# Designing a minibinder against an acyl carrier protein

How can a small protein cover oily side chains that lie right beside charged ones? Burying hydrophobic surface is favorable, but stripping water from a charge is costly unless a polar partner replaces it. Our site, on an acyl carrier protein from Kroppenstedtia, mixes both kinds of surface.

Target: MTKEKVKQMFIDCFELSMTKDELKDDVALFGPNSPFGLDSMDILKFITIIKDEFQINLGSIRTDTFSTVNQITQTIEEHQGAPAQNS

Starting binder, 90 residues: SPRIREKLISILEKVKASRPEAEKAVDPKIVQDAIDALEAAIKDPKKVLDAGFAIQAVRRQLEAAGSPMGKVFAGLQKEMEGVILMVLSQ

The predicted pose of the binder on its target:
Amino acid sequence: MTKEKVKQMFIDCFELSMTKDELKDDVALFGPNSPFGLDSMDILKFITIIKDEFQINLGSIRTDTFSTVNQITQTIEEHQGAPAQNS
Amino acid sequence: SPRIREKLISILEKVKASRPEAEKAVDPKIVQDAIDALEAAIKDPKKVLDAGFAIQAVRRQLEAAGSPMGKVFAGLQKEMEGVILMVLSQ
């Protein structure tokens, strides 16, 4: 599932000591409101990882839409075209 | 891309010009590491992210040392972020 994969990739990328279940879907992942201490360079790193893993062209990249697990998951699913079965 | 290469060369020259003042505040090795990372990125644009983090590392140490060069490297980091976005948008 895309959301679960995004969570695991985030935890692994930034070497966080937490499980996927502990990572809330709507928490700010980056910036001054983030509990993780991650900033603009970290969001660019994560975008690179997402592009490589999902083999997608994100087009004109907007870092303000890469704020939460929910937003990132939605962005990935939108670039993969027609809805895939998430169930 | 010639545009990405030109921007990277411009940033590299700015880092080199900053060496005398920056290296008064931080270990010259960290500044050299940033130069090496920029040179690698000029040869291979897939390495621009590494160069961005190398510049960030210099900025953070300059800020921790209270050096006015911290603001100069904050600007350079922002320039690198723009270049990284250009690479990611290709």
């Amino acid at each position: 599932m895309t959301k679960e994969k995004v969570k695991q990739m985030f935890i692994d990328c930034f070497e966080l000591s937490m499980t996927k279940d502990e990572l809330k879907d709507d928490v700010a992942l980056f910036g001054p409101n983030s509990p993780f201490g991650l900033d603009s360079m970290d969001i660019l790193k994560f975008i690179t990882i997402i592009k490589d893993e999902f083999q997608i062209n994100l087009g004109s990249i907007r870092t303000d839409t890469f704020s939460t697990v929910n937003q990132i998951t939605q962005t990935i699913e939108e670039h993969q075209g027609a809805p895939a079965q998430n169930s | 891309s010639p545009r990405i290469r030109e921007k990277l060369i411009s940033i590299l020259e700015k880092v080199k010009a900053s060496r005398p003042e920056a290296e008064k505040a931080v270990d010259p090795k960290i500044v050299q590491d940033a130069i090496d990372a920029l040179e690698a990125a000029i040869k291979d644009p897939k390495k621009v992210l590494d160069a961005g983090f190398a510049i960030q590392a210099v900025r953070r140490q300059l800020e921790a040392a209270g050096s006015p060069m911290g603001k100069v490297f904050a600007g350079l980091q922002k320039e690198m972020e723009g270049v990284i976005l250009m690479v990611l948008s290709q």

Nothing here is measured: all structures and effects on binding are computed predictions.

The binder's helices 3 and 4 face a mostly helical target stretch from D39 to K51, plus a loop carrying I61 and T63. Each step mutates the baseline, the best design so far. Mutations come in pairs, so their individual roles are inferences.

## Step 1: L85E + L88N

Both leucines belong to binder helix 4. L85 rests on target L44, I61 and T63, while L88 contacts target I47 and T48 and hydrogen-bonds to K51 through backbone. The change is predicted to hurt binding badly. Both replacements only graze the target, probably because short polar groups cover this oily patch poorly.

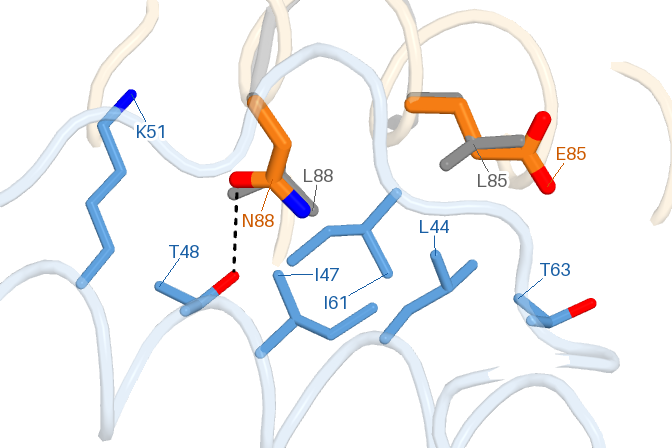
L85E + L88N near target L44, I47 and I61, with old side chains gray, new ones orange and target residues blue. These views use one predicted model apiece and draw its polar contacts as dashes; the description keeps to bonds found in a majority of the models.

## Step 2: R59M + E81M

Binder R59, in helix 3, brushes target D39. E81, in helix 4, hydrogen-bonds to target S40 and lies against M41 and L44. The predicted result is a setback. Binder M81 keeps the packing without the hydrogen bond, M59 finds no steady partner, and L85 leaves target I61. Packing alone may not suffice here.

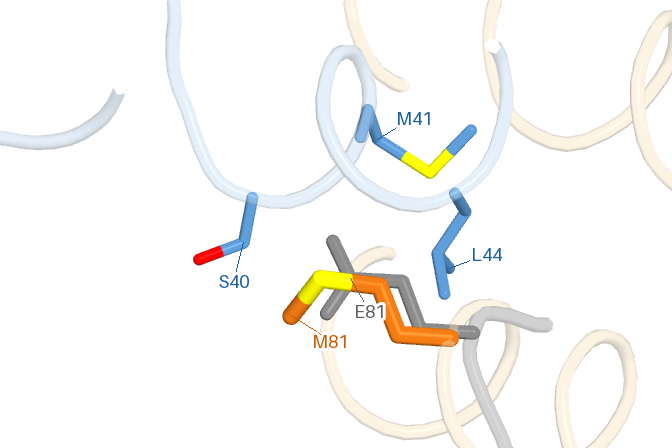
E81M beside target S40, M41 and L44.

## Step 3: R59W + E81M

The same binder residues change, R59 near target D39 and E81 at target S40, now with tryptophan at 59. For predicted binding, this is strongly detrimental. No reliable bound arrangement emerges. Since only position 59 differs from step 2, the bulky ring seems less tolerable than methionine.

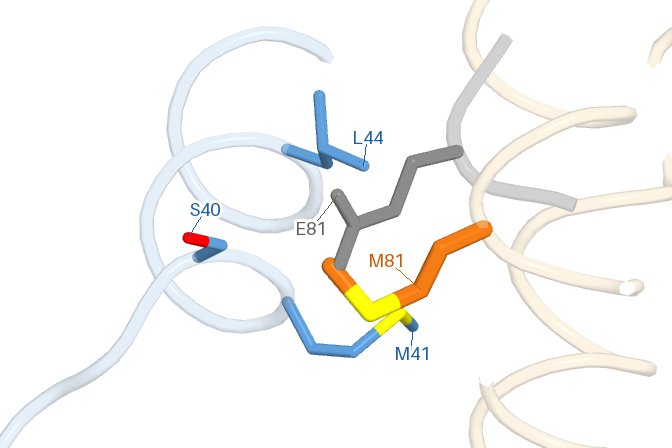
E81M with target S40, M41 and L44.

## Step 4: Q56A + I84L

Binder Q56, in helix 3, hydrogen-bonds to target D39 and touches M41. I84, in helix 4, covers target M41 and L44. The change sharply weakens predicted binding. Binder A56 has no lasting contact, and L84 retains only target L44. Losing a polar anchor while uncovering target M41 could explain the drop.

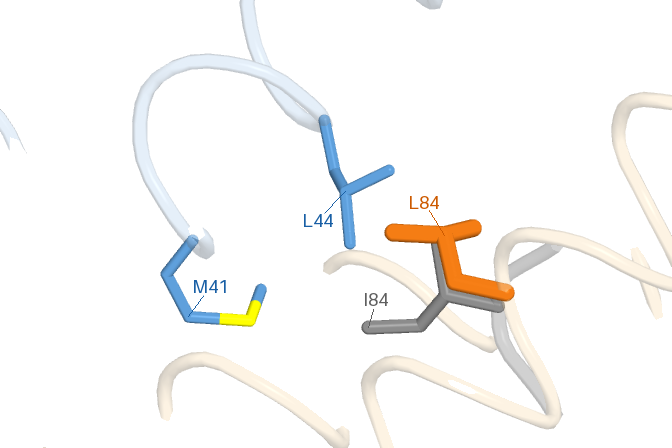
I84L beside target M41 and L44.

## Step 5: L85R + L88E

Charges replace the binder leucines covering target L44, I47 and I61. In sum, we have a predicted setback. Binder E88 hydrogen-bonds to target T48, and R59 gains a salt bridge to target D39, but R85 hardly reaches target L44. These polar gains apparently cannot repay the lost hydrophobic cover.

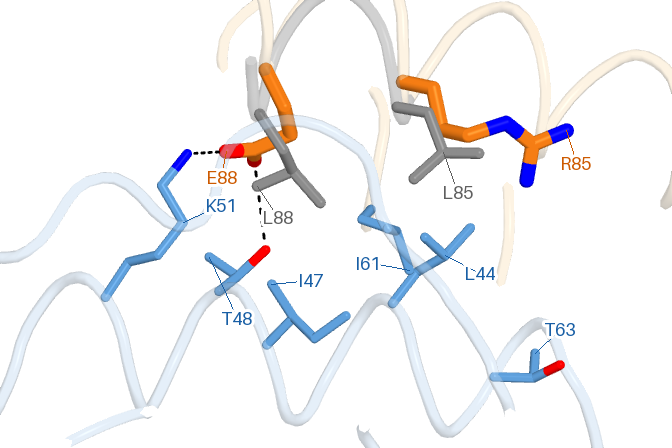
L85R + L88E near target L44, I47, T48 and I61.

## Step 6: F53L + E81R

Binder F53, in helix 3, lies on target M41 and K45, while E81 bonds to target S40. The pair is detrimental to modelled binding. Binder L53 keeps only target K45, and R81 still bonds to target S40. Helix 3 gains polar contacts, but helix 4 loses target I47, K51 and I61, which may outweigh them.

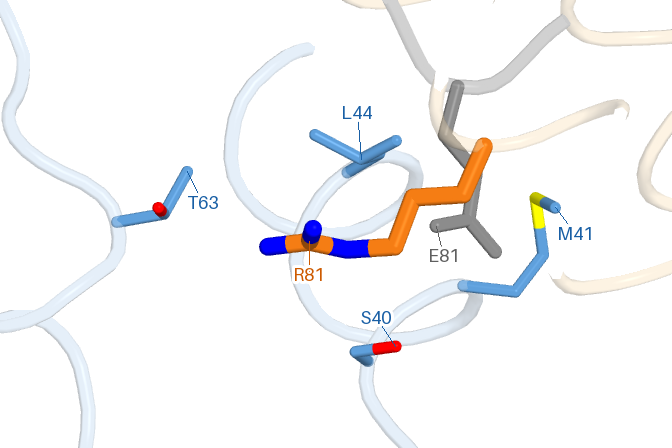
E81R near target S40, M41, L44 and T63.

## Step 7: L49Q + S89W

Binder L49, in helix 3, sits against target L44 and K45. S89, ending helix 4, skims target G59 and I61. The change is expected to hurt binding greatly. Binder Q49 hydrogen-bonds to target T48 and the L44 backbone, while W89 merely grazes target L58. Packing on target I47 and I61 disappears, suggesting that helix 4 is unsettled.

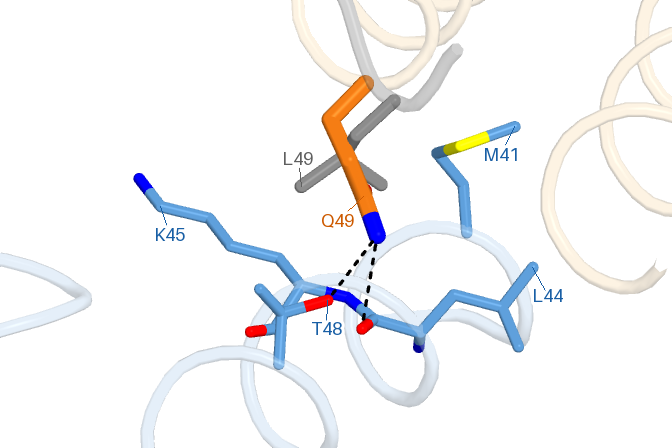
L49Q near target M41, L44, K45 and T48.

## Step 8: Q77E + S89G

In binder helix 4, Q77 leans on target M41 and S89 lightly touches the target loop. The computed verdict is a setback. Binder E77 scarcely meets target M41, and L85 loses target I61. The new charge may suit this acidic neighborhood poorly, and glycine may fray the helix end.

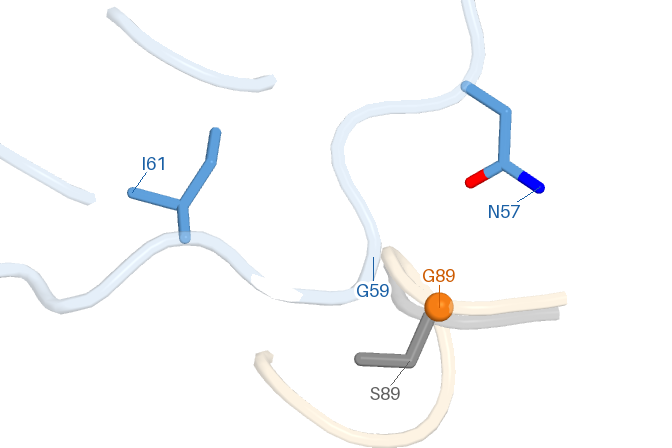
S89G beside target N57, G59 and I61.

## Step 9: G52I + R60F

In binder helix 3, G52 just reaches target M41, and R60 forms a salt bridge with target D39. For predicted binding, the pair is highly detrimental. The complex has no dependable pose. Isoleucine could crowd target M41, and phenylalanine cannot pair with aspartate, but neither explanation can be checked.

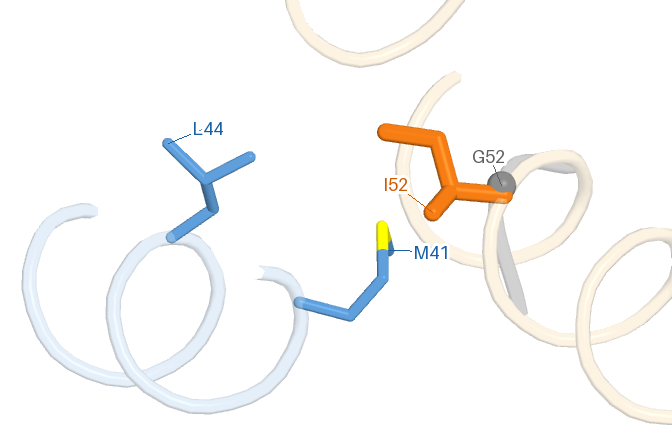
G52I, overlaid on the earlier design's pose, near target M41 and L44.

## Step 10: F53E + L85W

Binder F53 contacts target M41 and K45, and L85 contacts target L44, I61 and T63. The change is roughly neutral for predicted binding, so the baseline stays. Binder E53 forms a salt bridge with target K45. W85 keeps leucine's partners and adds target I47, which L88 gives up along with its K51 bond. Gains and losses seem to cancel.

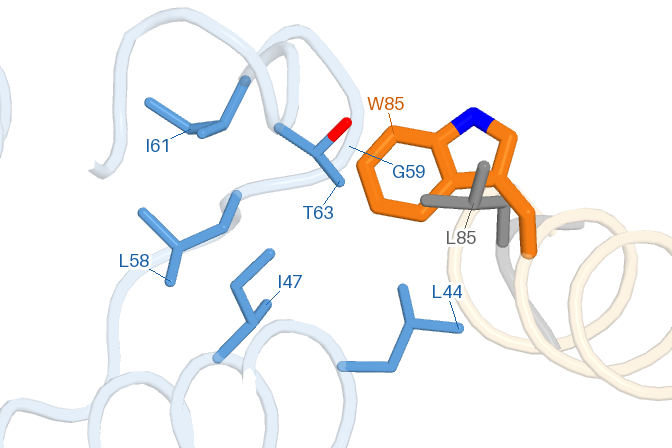
L85W among target L44, I47, I61 and T63.

## Step 11: K78Y + L88A

In binder helix 4, K78 glances off target S40, while L88 covers target I47 and T48. The prediction is a major setback. No trustworthy pose remains. Alanine is probably too small for leucine's role, though the tyrosine may contribute.

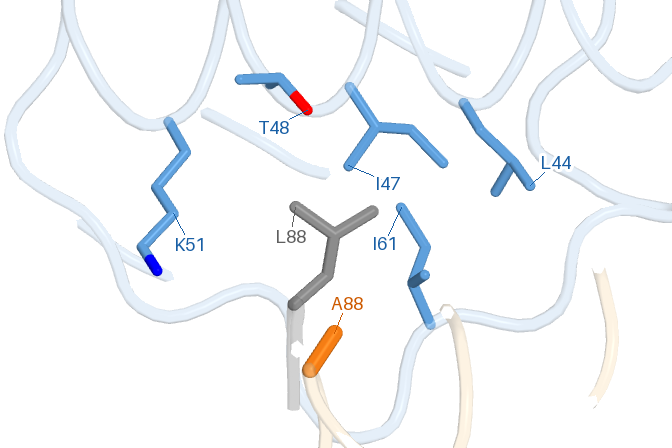
L88A near target L44, I47, T48, K51 and I61.

## Step 12: Q32E + F53L

Binder Q32, in helix 2, has no steady target contact, and F53 lies on target M41 and K45. For predicted binding, the pair is beneficial, and both mutations enter the baseline. Binder E32 stays unengaged, and L53 keeps only target K45. Binder Q56 now also bonds to target D42, R59 to D39, and R60 to the G37 backbone, although packing on target L44, I47 and I61 thins. The smaller leucine may let helix 3 approach the aspartates. Step 6 also contains F53L, so its partner mutation matters.

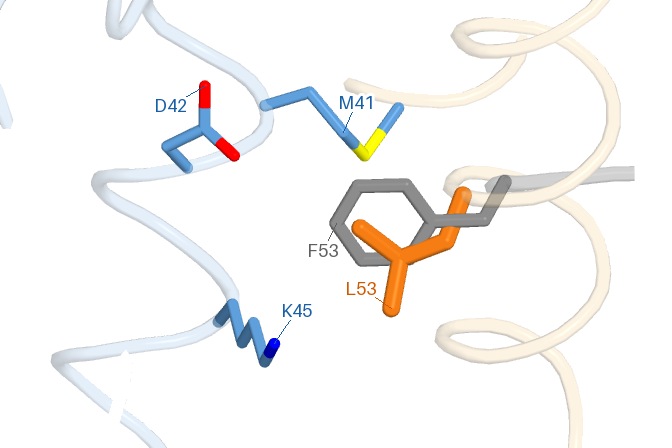
F53L beside target M41, D42 and K45.

## Step 13: L53F + Q56M

Binder L53 touches target K45, while Q56 hydrogen-bonds to target D39 and D42 and contacts M41. The change lowers predicted affinity. The restored F53 regains target M41, and binder M56 packs there too. However, methionine cannot bond to the aspartates, and binder R59 loses its salt bridge. Polar pairing appears more valuable here than extra packing.

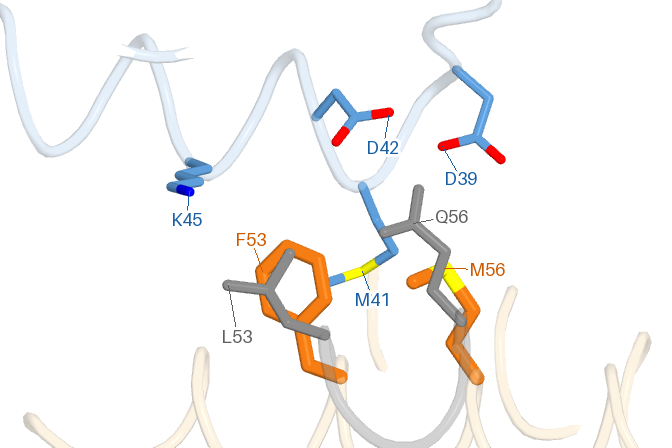
L53F + Q56M near target D39, M41, D42 and K45.

## Step 14: R60T + E81Q

In this baseline, binder R60 bonds to target D42 and the G37 backbone. E81 bonds to target S40 and the M41 backbone, despite the like charge of nearby D39. The modelled outcome is a severe setback. No convincing pose is found. Threonine lacks arginine's reach and charge, and glutamine may accept hydrogen bonds less strongly than glutamate.

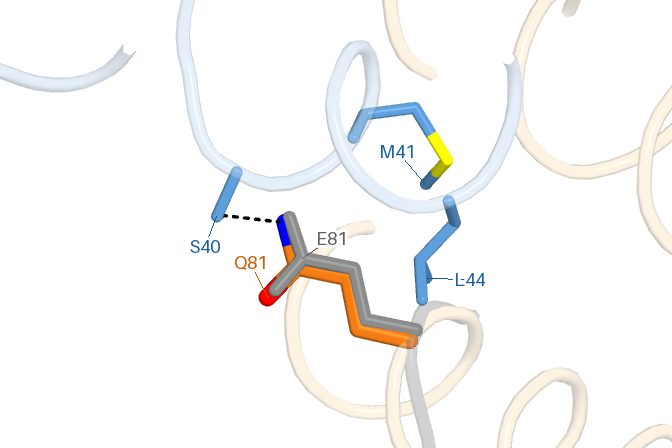
E81Q beside target S40, M41 and L44.

## Step 15: R19P + Q56R

Binder R19, in a loop, has no lasting target contact. Q56 bonds to target D39 and D42. For computed binding, the pair is beneficial, and both mutations carry forward. Binder R56 forms salt bridges with these aspartates while still lying against target M41. Helix 4 recovers target I47 and I61, although binder L53 and R60 lose their contacts. Arginine plausibly suits this spot by offering a charged tip on a hydrocarbon stem. P19 remains unengaged, and any contribution from it is unexplained.

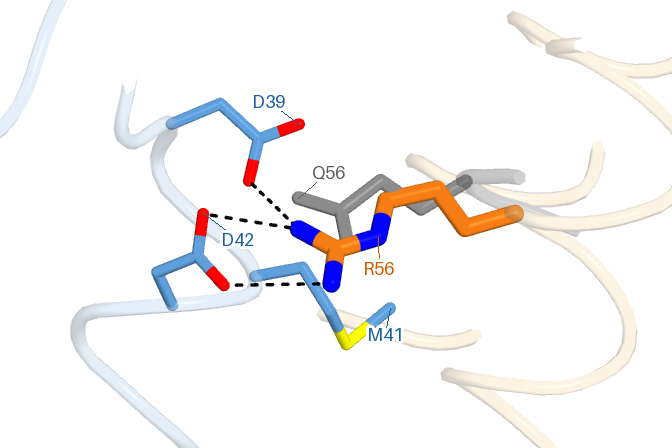
Q56R with target D39, M41 and D42.

## Step 16: A51L + Q77E

Binder A51, in helix 3, has no steady target partner, while Q77 rests on target M41. The change is predicted to hurt binding considerably, and the baseline stands. Binder L51 stays unengaged. E77 leaves target M41 and sits near D39, and binder E81 loses its bond to the M41 backbone. Repulsion between acids is a plausible cause, consistent with step 8.

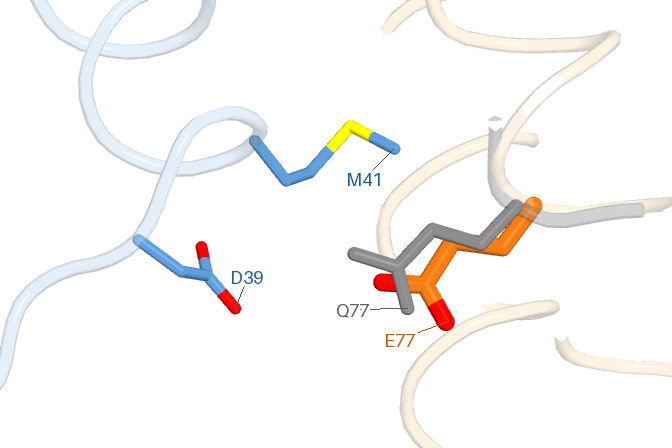
Q77E near target D39 and M41.

## What this target wants

The best design comes from step 15 and carries R19P + Q32E + F53L + Q56R. It is predicted to bind far better than the start, with a confidently modelled interface.

Final binder: SPRIREKLISILEKVKASPPEAEKAVDPKIVEDAIDALEAAIKDPKKVLDAGLAIRAVRRQLEAAGSPMGKVFAGLQKEMEGVILMVLSQ

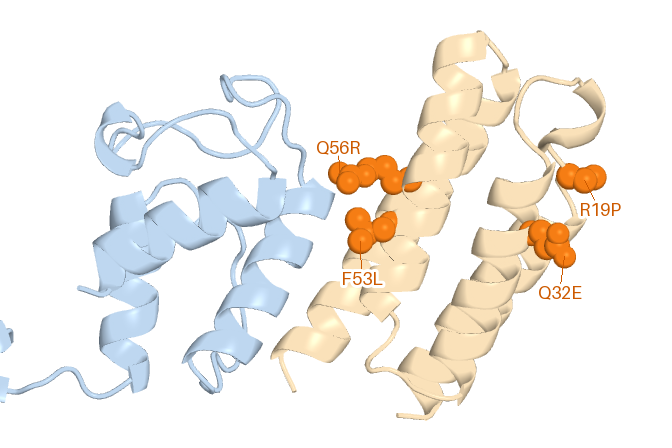
The final complex, with target pale blue, binder pale orange and side chains that differ from the start as orange spheres.

The predictions favor positive charge facing target D39 and D42, supplied by binder R56 and R59. They favor keeping binder E81 to hydrogen-bond with target S40 and the M41 backbone, and neutral Q77 against target M41. Binder I84, L85 and L88 provide hydrophobic cover across target M41, L44, I47 and I61, with L49 against target K45 and T48. Tryptophan at 85 seems tolerable, and small S89 bonds to the target I61 backbone.

Judging from paired mutations, the predictions disfavor charged residues at binder positions 85 and 88, loss of polar bonding at 56, an acid at 77, and tryptophan at 59 or 89. Replacing binder R60 also warrants caution, although it has no steady contact in the final design.